# Reshaping a nanobody against a bacterial dehydratase

The target was a putative bacterial pterin-4-alpha-carbinolamine dehydratase, and the binder was a 122-residue nanobody, numbered here sequentially along its chain.

Target sequence: MTRPQIPDTAIPDGWTRDGDAIARRFTFANFSQAWGFMSRVALLAEAADHHPDWRNVWNRVDIRLTTHDAGGLTAKDTDLARAINDLKDDHRT

Starting nanobody: QVQLVESGGGSAQPGGSLRLSCAVSGSIDSIELAGWFRQAPGKQRELVARIARSGSLTNYADSVKGRFTISRDNGWNTVYLQSNSLKPEDSAVYYCNVFTIDEATGIIYKYWGQGTQVTVSS

Backbone model:
């Protein structure tokens, strides 16, 4: 079965190819800001029905996206990555 | 604190359409995700559609893809479900829900509407 290839030009700003995935590190001023960001990402993942492989240590959030049943990247990964980028830039203060 | 009031339910013929509305009031700016769920008698409540505030992310149950469309107005005062090409299997109570995030704490709160009945004749 042939799956579509995700070209490097389709990888959103700030994300890098990491094997069969794309990854990005986000750093915040403190844990509360990192947790707030993660909570928003969790709701994006719920909307997309597509969930990250991620970890949090204090103010750092490392996010890795891949489509396991496709054995690599799909539009689900790049679409979620783009929505996460928009979330980080979207301040409602 | 968010209040949800659903409307637009009712009876339809097979192949017909209904537009469900969920009027949202309260802390609307804190809403990050909205959705529609449904529950038929003797079945578990199931996801129908979801829409996130950030990005263009939507998700649909396989059983409604191509027939149902979730949307919202620009202010998130109303969340819609346009239900086309209705089938008897779509008969259920439809529930609107939203998730809010407290900006200071990151705590997620979930709210449900009361439900609106959709009945598609067999």
């Amino acid at each position: 079965m042939t799956r579509p290839q995700i070209p490097d030009t389709a990888i959103p700003d700030g994300w890098t190819r990491d094997g069969d995935a794309i990854a990005r590190r986000f750093t915040f001023a403190n844990f509360s800001q990192a947790w707030g960001f993660m909570s928003r990402v969790a709701l994006l993942a719920e909307a997309a029905d597509h969930h990250p492989d991620w970890r949090n240590v204090w103010n750092r959030v490392d996010i890795r996206l891949t489509t396991h049943d496709a054995g690599g990247l799909t539009a689900k990964d790049t679409d979620l990555a783009r929505a996460i980028n928009d979330l980080k830039d979207d301040h409602r203060t | 604190q968010v209040q949800l009031v659903e409307s637009g339910g009712g009876s339809a013929q097979p192949g017909g359409s209904l537009r469900l509305s969920c009027a949202v009031s309260g802390s609307i700016d804190s809403i990050e995700l909205a959705g529609w769920f449904r529950q038929a008698p003797g079945k578990q409540r199931e996801l129908v559609a979801r829409i996130a505030r950030s990005g263009s992310l939507t998700n649909y149950a396989d059983s409604v893809k191509g027939r149902f469309t979730i949307s919202r107005d620009n202010g998130w005062n109303t969340v819609y479900l346009q239900s086309n090409s209705l089938k008897p299997e779509d008969s259920a109570v439809y529930y609107c829900n939203v998730f809010t995030i407290d900006e200071a704490t990151g705590i997620i709160y979930k709210y449900w509407g009361q439900g609106t009945q959709v009945t598609v004749s067999s």

The site was a mostly helical surface spanning target residues S32 to A48 and D79 to T93. Hydrophobic L43, L44 and L87 lay among charged groups such as R40, E46 and D90.

All structures and binding outcomes here were computed, not measured. Each candidate was built on the best design so far, called the reference, and compared with it. The starting nanobody had no reliable bound pose.

## D29->S/K110->D

Predicted binding was essentially unchanged by D29->S in CDR1 and K110->D in CDR3. Neither new side chain held a lasting contact with the target, and the starting design remained the reference.

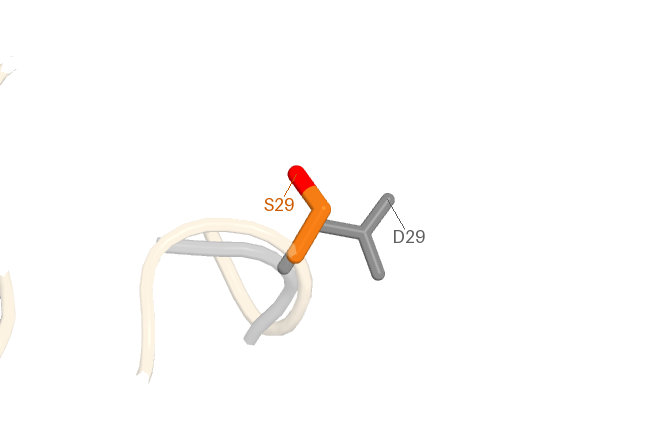
D29->S, with no target residue near enough to draw; close-ups show old side chains in gray, new ones in orange and target residues in blue. Only one of the repeated predictions is pictured each time, with dashes for its possible hydrogen bonds; the text counts only contacts that most of the models share.

## N59->M/I108->N

The calculation disfavored N59->M/I108->N. CDR2 traded an amide for a greasy side chain while CDR3 did the reverse. With no dependable pose before or after, contacts could not explain the result.

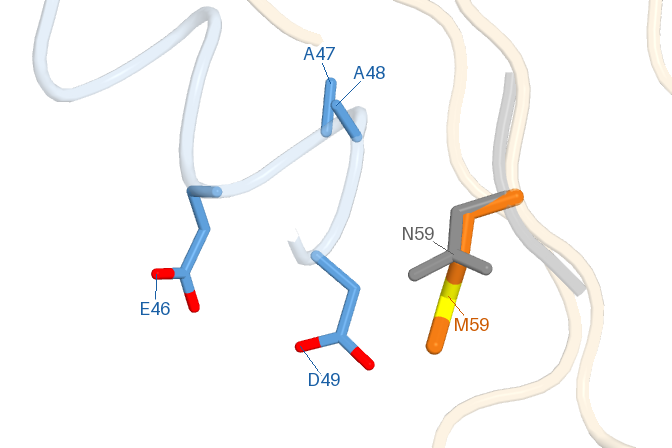
N59->M near target E46, A47, A48 and D49.

## R50->P/I108->P

R50->P/I108->P was predicted to bind worse, and its placement stayed uncertain. Proline restricts the backbone and removes a hydrogen bond donor, which may have been a burden in CDR2, CDR3 or both.

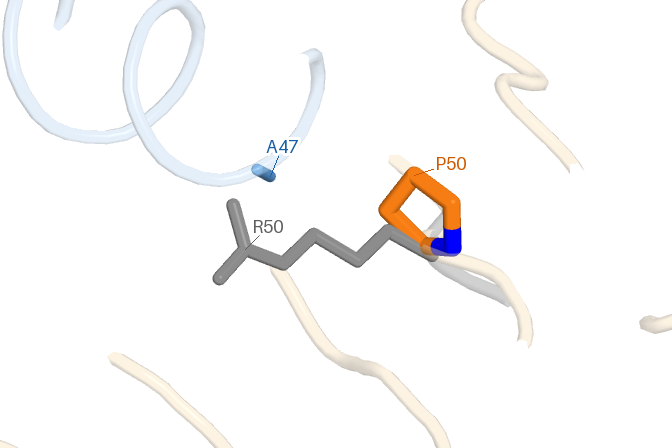
R50->P near target A47, with the old binder laid onto the new pose.

## R50->T/R53->P

The CDR2 pair R50->T/R53->P was computed to be unfavorable. It removed two positive charges, but the nanobody still found no clear pose in which to judge their role.

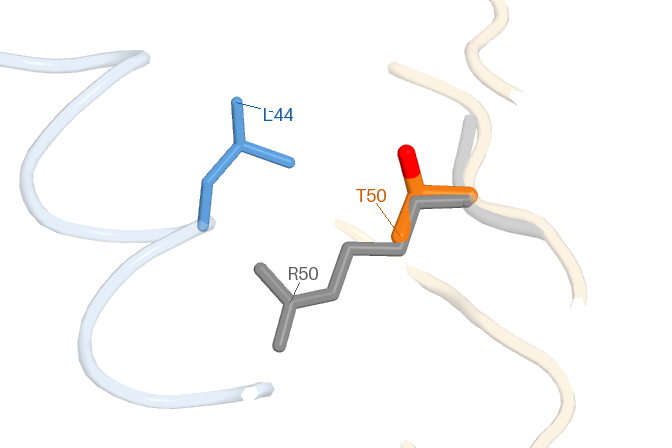
R50->T near target L44, with the old binder laid onto the new pose.

## L57->T/N59->Q

With L57->T/N59->Q, the nanobody was predicted to bind worse. One CDR2 side chain became shorter and more polar, and the other grew by a carbon. The binding geometry remained unresolved.

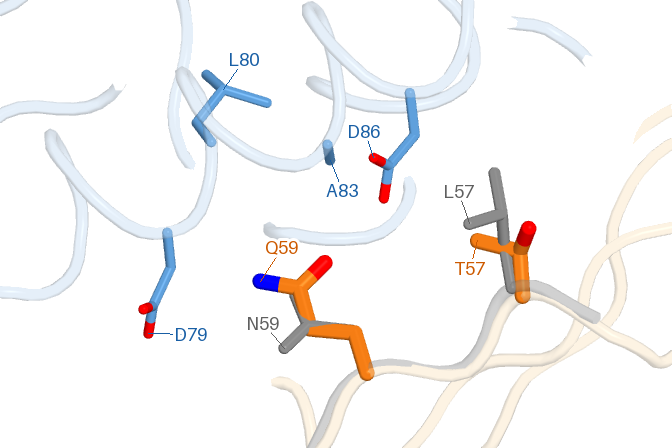
L57->T/N59->Q with target D79, L80, A83 and D86, the old binder laid onto the new pose.

## S54->D/L57->V

S54->D/L57->V was disfavored by the calculation. An added acid in CDR2 might be unwelcome at a site that has several of its own, though no trustworthy pose supported that idea.

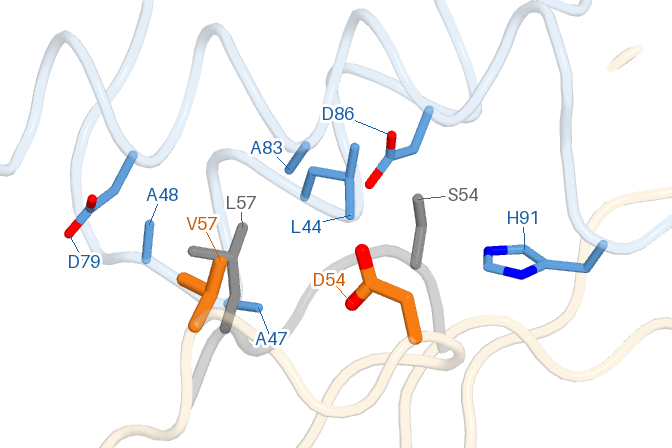
S54->D/L57->V with target L44, A47, A48, D79, A83, D86 and H91.

## S54->Y/T105->V

The modelled interface improved with S54->Y/T105->V, and this candidate became the reference. A defined pose emerged in which the new CDR2 tyrosine rested against target L44, A83, D86, L87 and D90, and hydrogen bonded to D90. Tyrosine suits such a mixed patch, offering a ring to the leucines and a hydroxyl to the acid. In CDR3, V105 only grazed target W35, so the tyrosine was the likelier contributor.

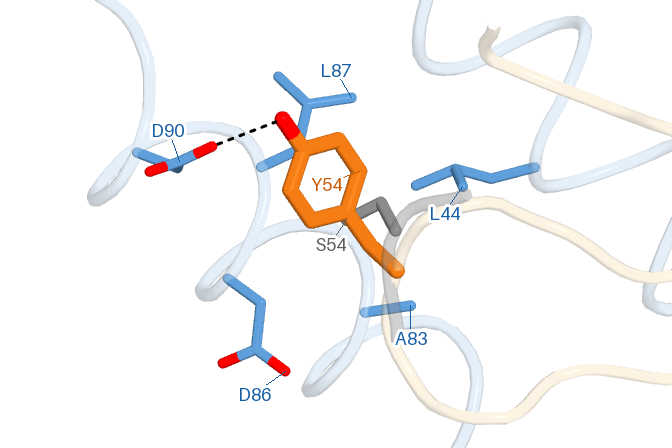
S54->Y with target L44, A83, D86, L87 and D90.

## I101->V/K110->E

I101->V/K110->E was predicted to bind better, and both CDR3 replacements were carried forward. The isoleucine had lain against target S39, R40 and L43, and the smaller valine kept R40 and L43. Position 110 had no persistent contact with either charge. A more comfortable fit or a shift in overall charge could have helped, but the contacts did not reveal which.

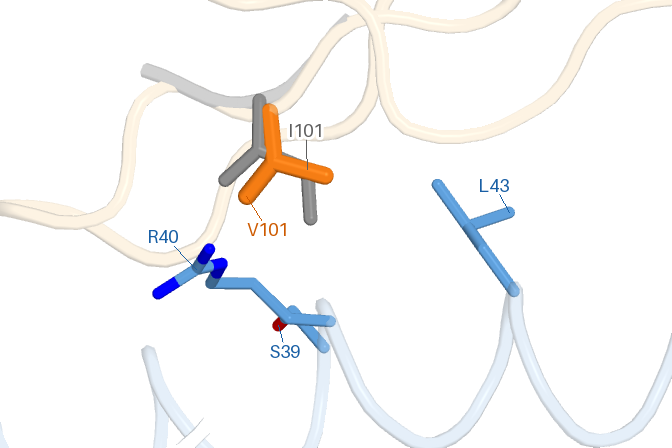
I101->V beside target S39, R40 and L43.

## F99->W/I108->S

The calculation was indifferent to F99->W/I108->S in CDR3, so the reference stayed. Tryptophan met target L43 just as phenylalanine had, while serine gave up the isoleucine's packing on L43 and only brushed S39. Binder N59 gained a backbone hydrogen bond to target A47, but binder E32 and Y54 lost their bonds to target R92. Gains and losses may have cancelled.

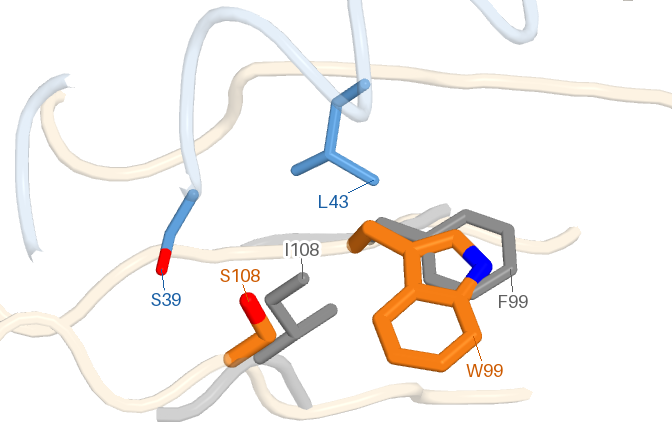
F99->W/I108->S beside target S39 and L43.

## R53->A/I108->L

R53->A/I108->L made the modelled interface deteriorate. Alanine removed a CDR2 positive charge close to target R92, which would ordinarily be a relief, and leucine kept the isoleucine's contacts with target S39 and L43. Binder V101 lost touch with L43, while binder N59 reached target D49. These small shifts offered no clear explanation.

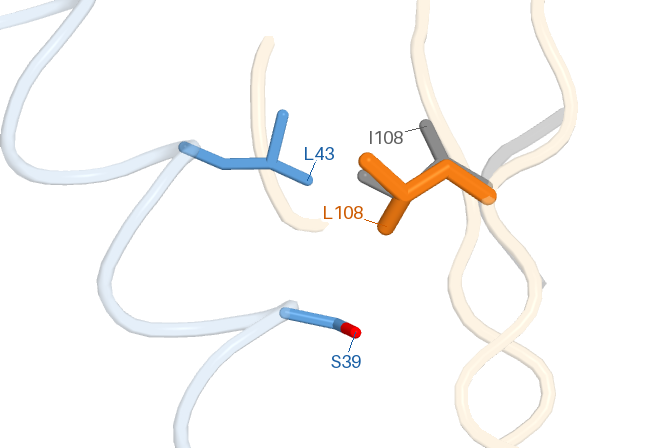
I108->L beside target S39 and L43.

## G55->L/V101->L

Predicted binding fell sharply with G55->L/V101->L, and the pose became unreliable. G55 in CDR2 had skimmed target A83 and D86, while V101 had sat against target R40 and L43. Both replacements added bulk next to a helix, so either could have crowded the interface.

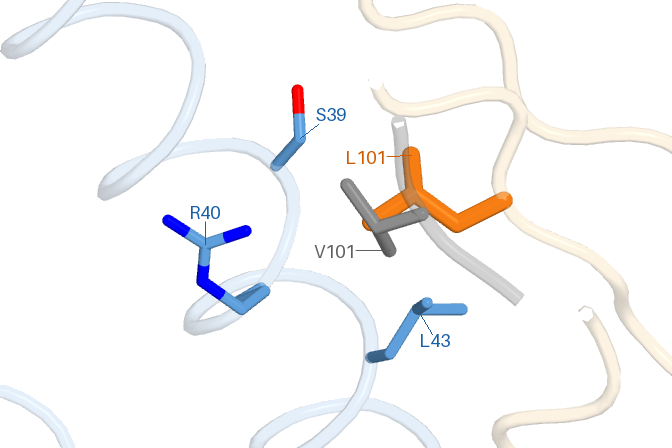
V101->L with target S39, R40 and L43.

## I28->T/Y54->A

I28->T/Y54->A was strongly disfavored by the calculation. In the reference, the tyrosine had hydrogen bonded to target R40, D90 and R92 and leaned on L44, D86, L87 and D90. Alanine retained only the two leucines, and binder D29 and E32 also lost their bonds to R92. Removing the tyrosine was a plausible cause, although the CDR1 replacement could have mattered despite making no stable contact.

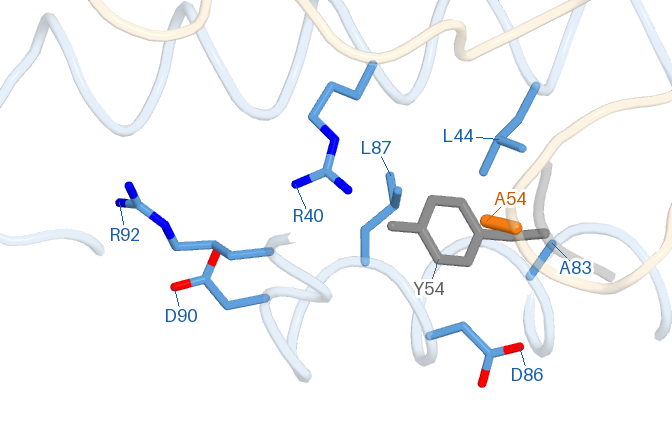
Y54->A with target R40, L44, A83, D86, L87, D90 and R92.

## L33->Y/I108->L

The candidate carrying L33->Y/I108->L was predicted to bind worse. The CDR1 tyrosine covered the same target residues as leucine had (L43, E46 and A47), and position 108 also kept its partners. Binder R50 gained contacts with target E46 and A47, but CDR1 lost its bonds to target R92, and binder Y54 its bond to target R40. The larger ring may have nudged the pose, though I108->L had now appeared in two disfavored candidates.

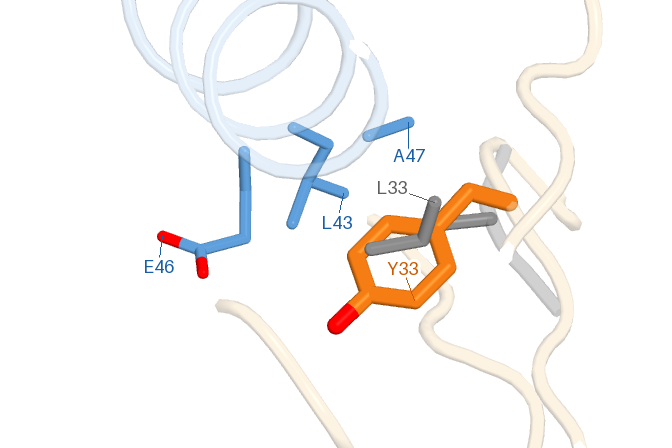
L33->Y against target L43, E46 and A47.

## R50->P/R53->K

R50->P/R53->K was computed to be highly unfavorable, leaving no credible pose. Binder R50 had packed against target E46 and formed a salt bridge with it, which proline cannot do. Lysine preserved the charge at 53, so the lost salt bridge or a strained backbone seemed the more probable cause.

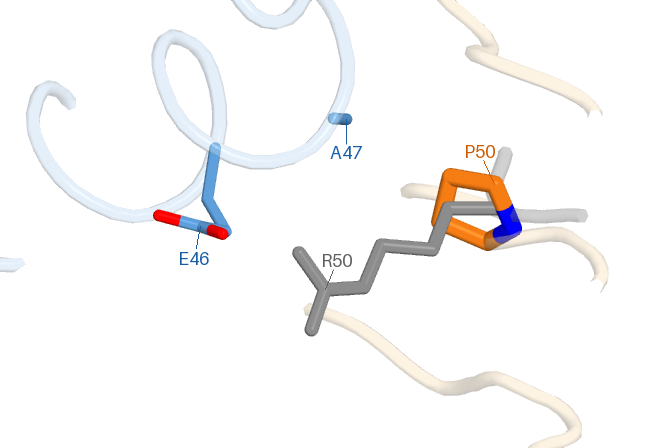
R50->P near target E46 and A47.

## L57->Y/V105->T

The calculation favored L57->Y/V105->T, making it the new reference. In CDR2, the leucine had touched target L44, A47, A48, D79 and A83. Tyrosine kept the first three and added a hydrogen bond to the backbone of target L80, again pairing a packing ring with a polar tip. Binder N59 gained packing and a backbone-directed hydrogen bond at target A47, although CDR1 let go of target R92.

Position 105 returned to its original threonine and still only grazed target W35, suggesting that the valine had been dispensable.

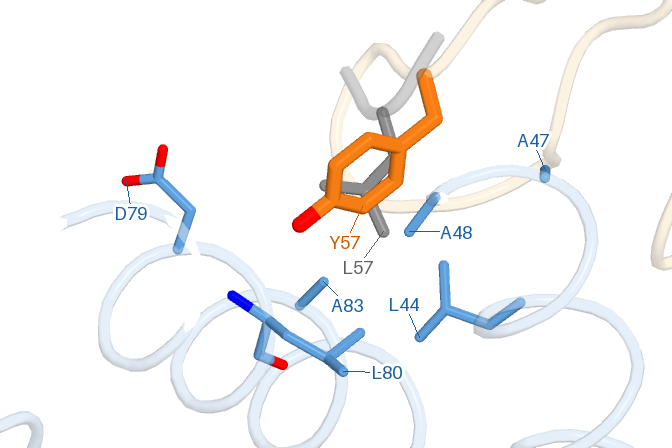
L57->Y with target L44, A47, A48, D79, L80 and A83.

## I28->T/L33->R

The modelled interface deteriorated severely with I28->T/L33->R in CDR1. Binder L33 had rested on target L43, while I28 had no regular partner. The candidate had no convincing pose, so contacts could not separate the two replacements.

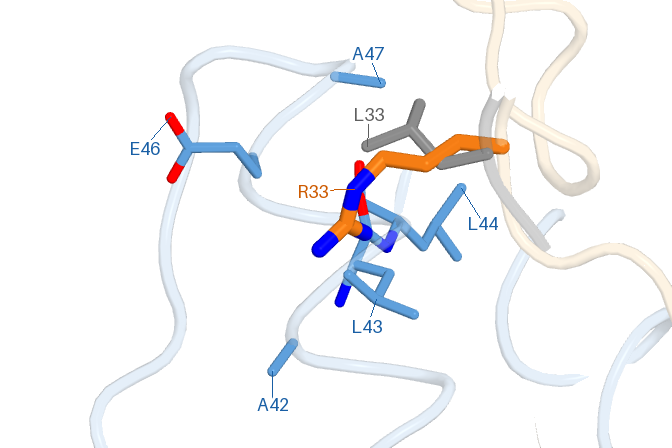
L33->R with target A42, L43, L44, E46 and A47, the variant laid onto the earlier design's pose.

## L33->R/S56->G

L33->R/S56->G was predicted to bind better and became the reference. Arginine kept the leucine's packing on target L43, hydrogen bonded to that residue's backbone and formed a salt bridge with target E46. Its long stem and charged tip suited a spot where a leucine and an acid sit together. Binder R50 also settled against target E46 and A47.

Position 56 made no lasting contact before or after, though glycine may have relaxed CDR2. Since arginine was accommodated here, suspicion for the previous result shifted toward I28->T, perhaps through an effect on the shape of CDR1.

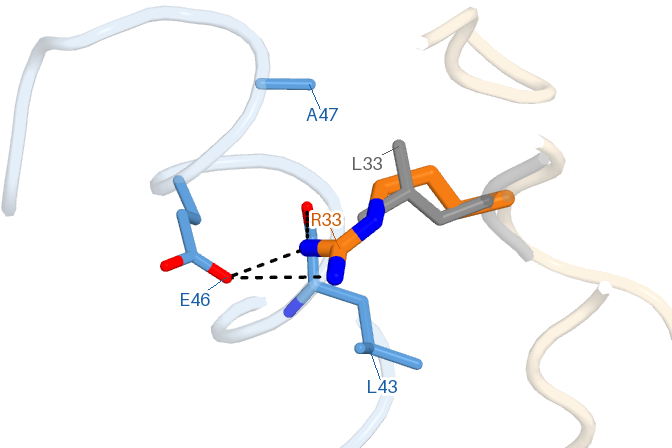
L33->R with target L43, E46 and A47.

## Y54->F/G55->F

Y54->F/G55->F was predicted to bind far worse, and the pose lost definition. Phenylalanine at 54 lacked the hydroxyl that had bonded to target D90. At 55, a large ring replaced a glycine lying just off target A83. Either the missing bond or crowding could have been responsible.

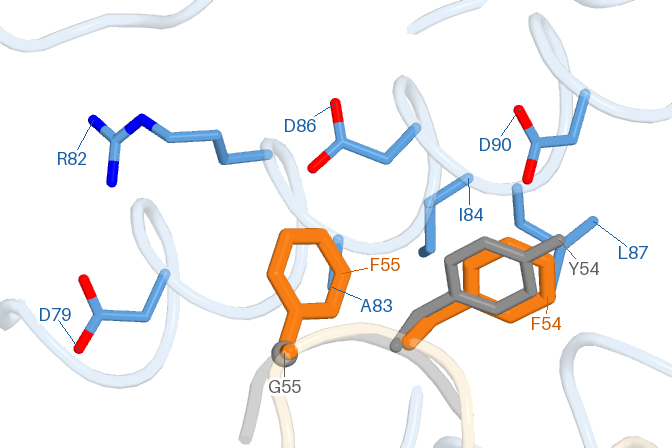
Y54->F/G55->F with target D79, R82, A83, I84, D86, L87 and D90, the variant laid onto the earlier design's pose.

## T58->D/V101->L

The calculation heavily disfavored T58->D/V101->L, which yielded no secure pose. T58 in CDR2 had lightly touched target A47, and aspartate brought a negative charge to that neighborhood. V101 had nestled against target G36, S39 and R40. Both candidates with leucine there fared badly while isoleucine had supported a pose, hinting that branching close to the backbone mattered, though leucine was never tried alone.

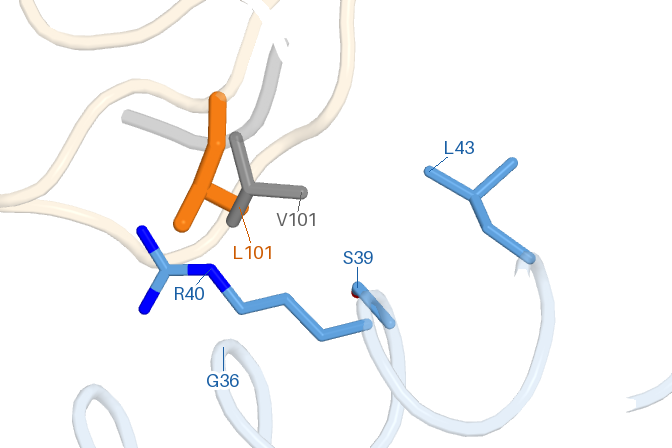
V101->L with target G36, S39, R40 and L43.

## What the target wants from a binder

The best design overall came from the L33->R/S56->G candidate. It differed from the start by L33->R/S54->Y/S56->G/L57->Y/I101->V/K110->E, had a confidently modelled interface and was predicted to bind far better.

Final nanobody: QVQLVESGGGSAQPGGSLRLSCAVSGSIDSIERAGWFRQAPGKQRELVARIARYGGYTNYADSVKGRFTISRDNGWNTVYLQSNSLKPEDSAVYYCNVFTVDEATGIIYEYWGQGTQVTVSS

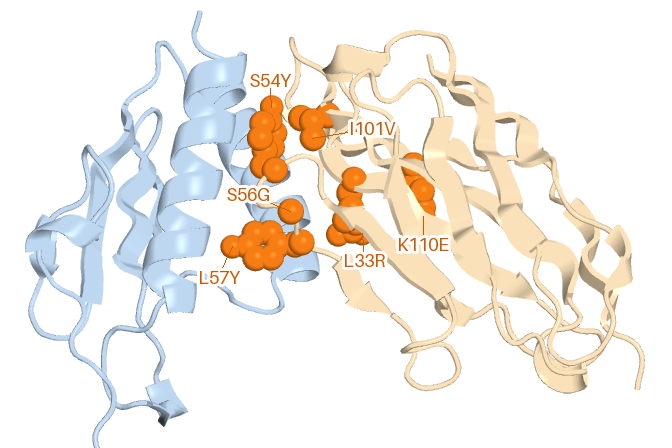
The final complex, with the target in pale blue, the binder in pale orange and side chains that differ from the start as orange spheres.

The predictions favored side chains that could both pack and form a polar bond. In CDR2, that meant tyrosine at 54, covering target L87 and bonding to D90, and tyrosine at 57, covering target L44, A47 and A48 and bonding to the L80 backbone. Binder N59 added a hydrogen bond to the backbone of target A47.

Around target L43, the preferred arrangement was hydrophobic packing with complementary charges on either side. Binder F99 and I108 lay against that leucine, and compact V101 fitted beside target G36, S39 and R40. Binder R33 paired with target E46, with R50 packed alongside, while binder E32 and E103 formed salt bridges to target R40. The backbone of binder G106 bonded to target S39, and E32 also bonded to target H91.

Because replacements always came in pairs, the cautions remained inferences. The predictions argued against bulk at binder position 55, leucine at 101 or 108, threonine at 28, and giving up R50 or Y54. They favored keeping side chains small where the loops approached the helices closely, and placing tyrosine or arginine where a hydrophobic patch bordered a polar partner.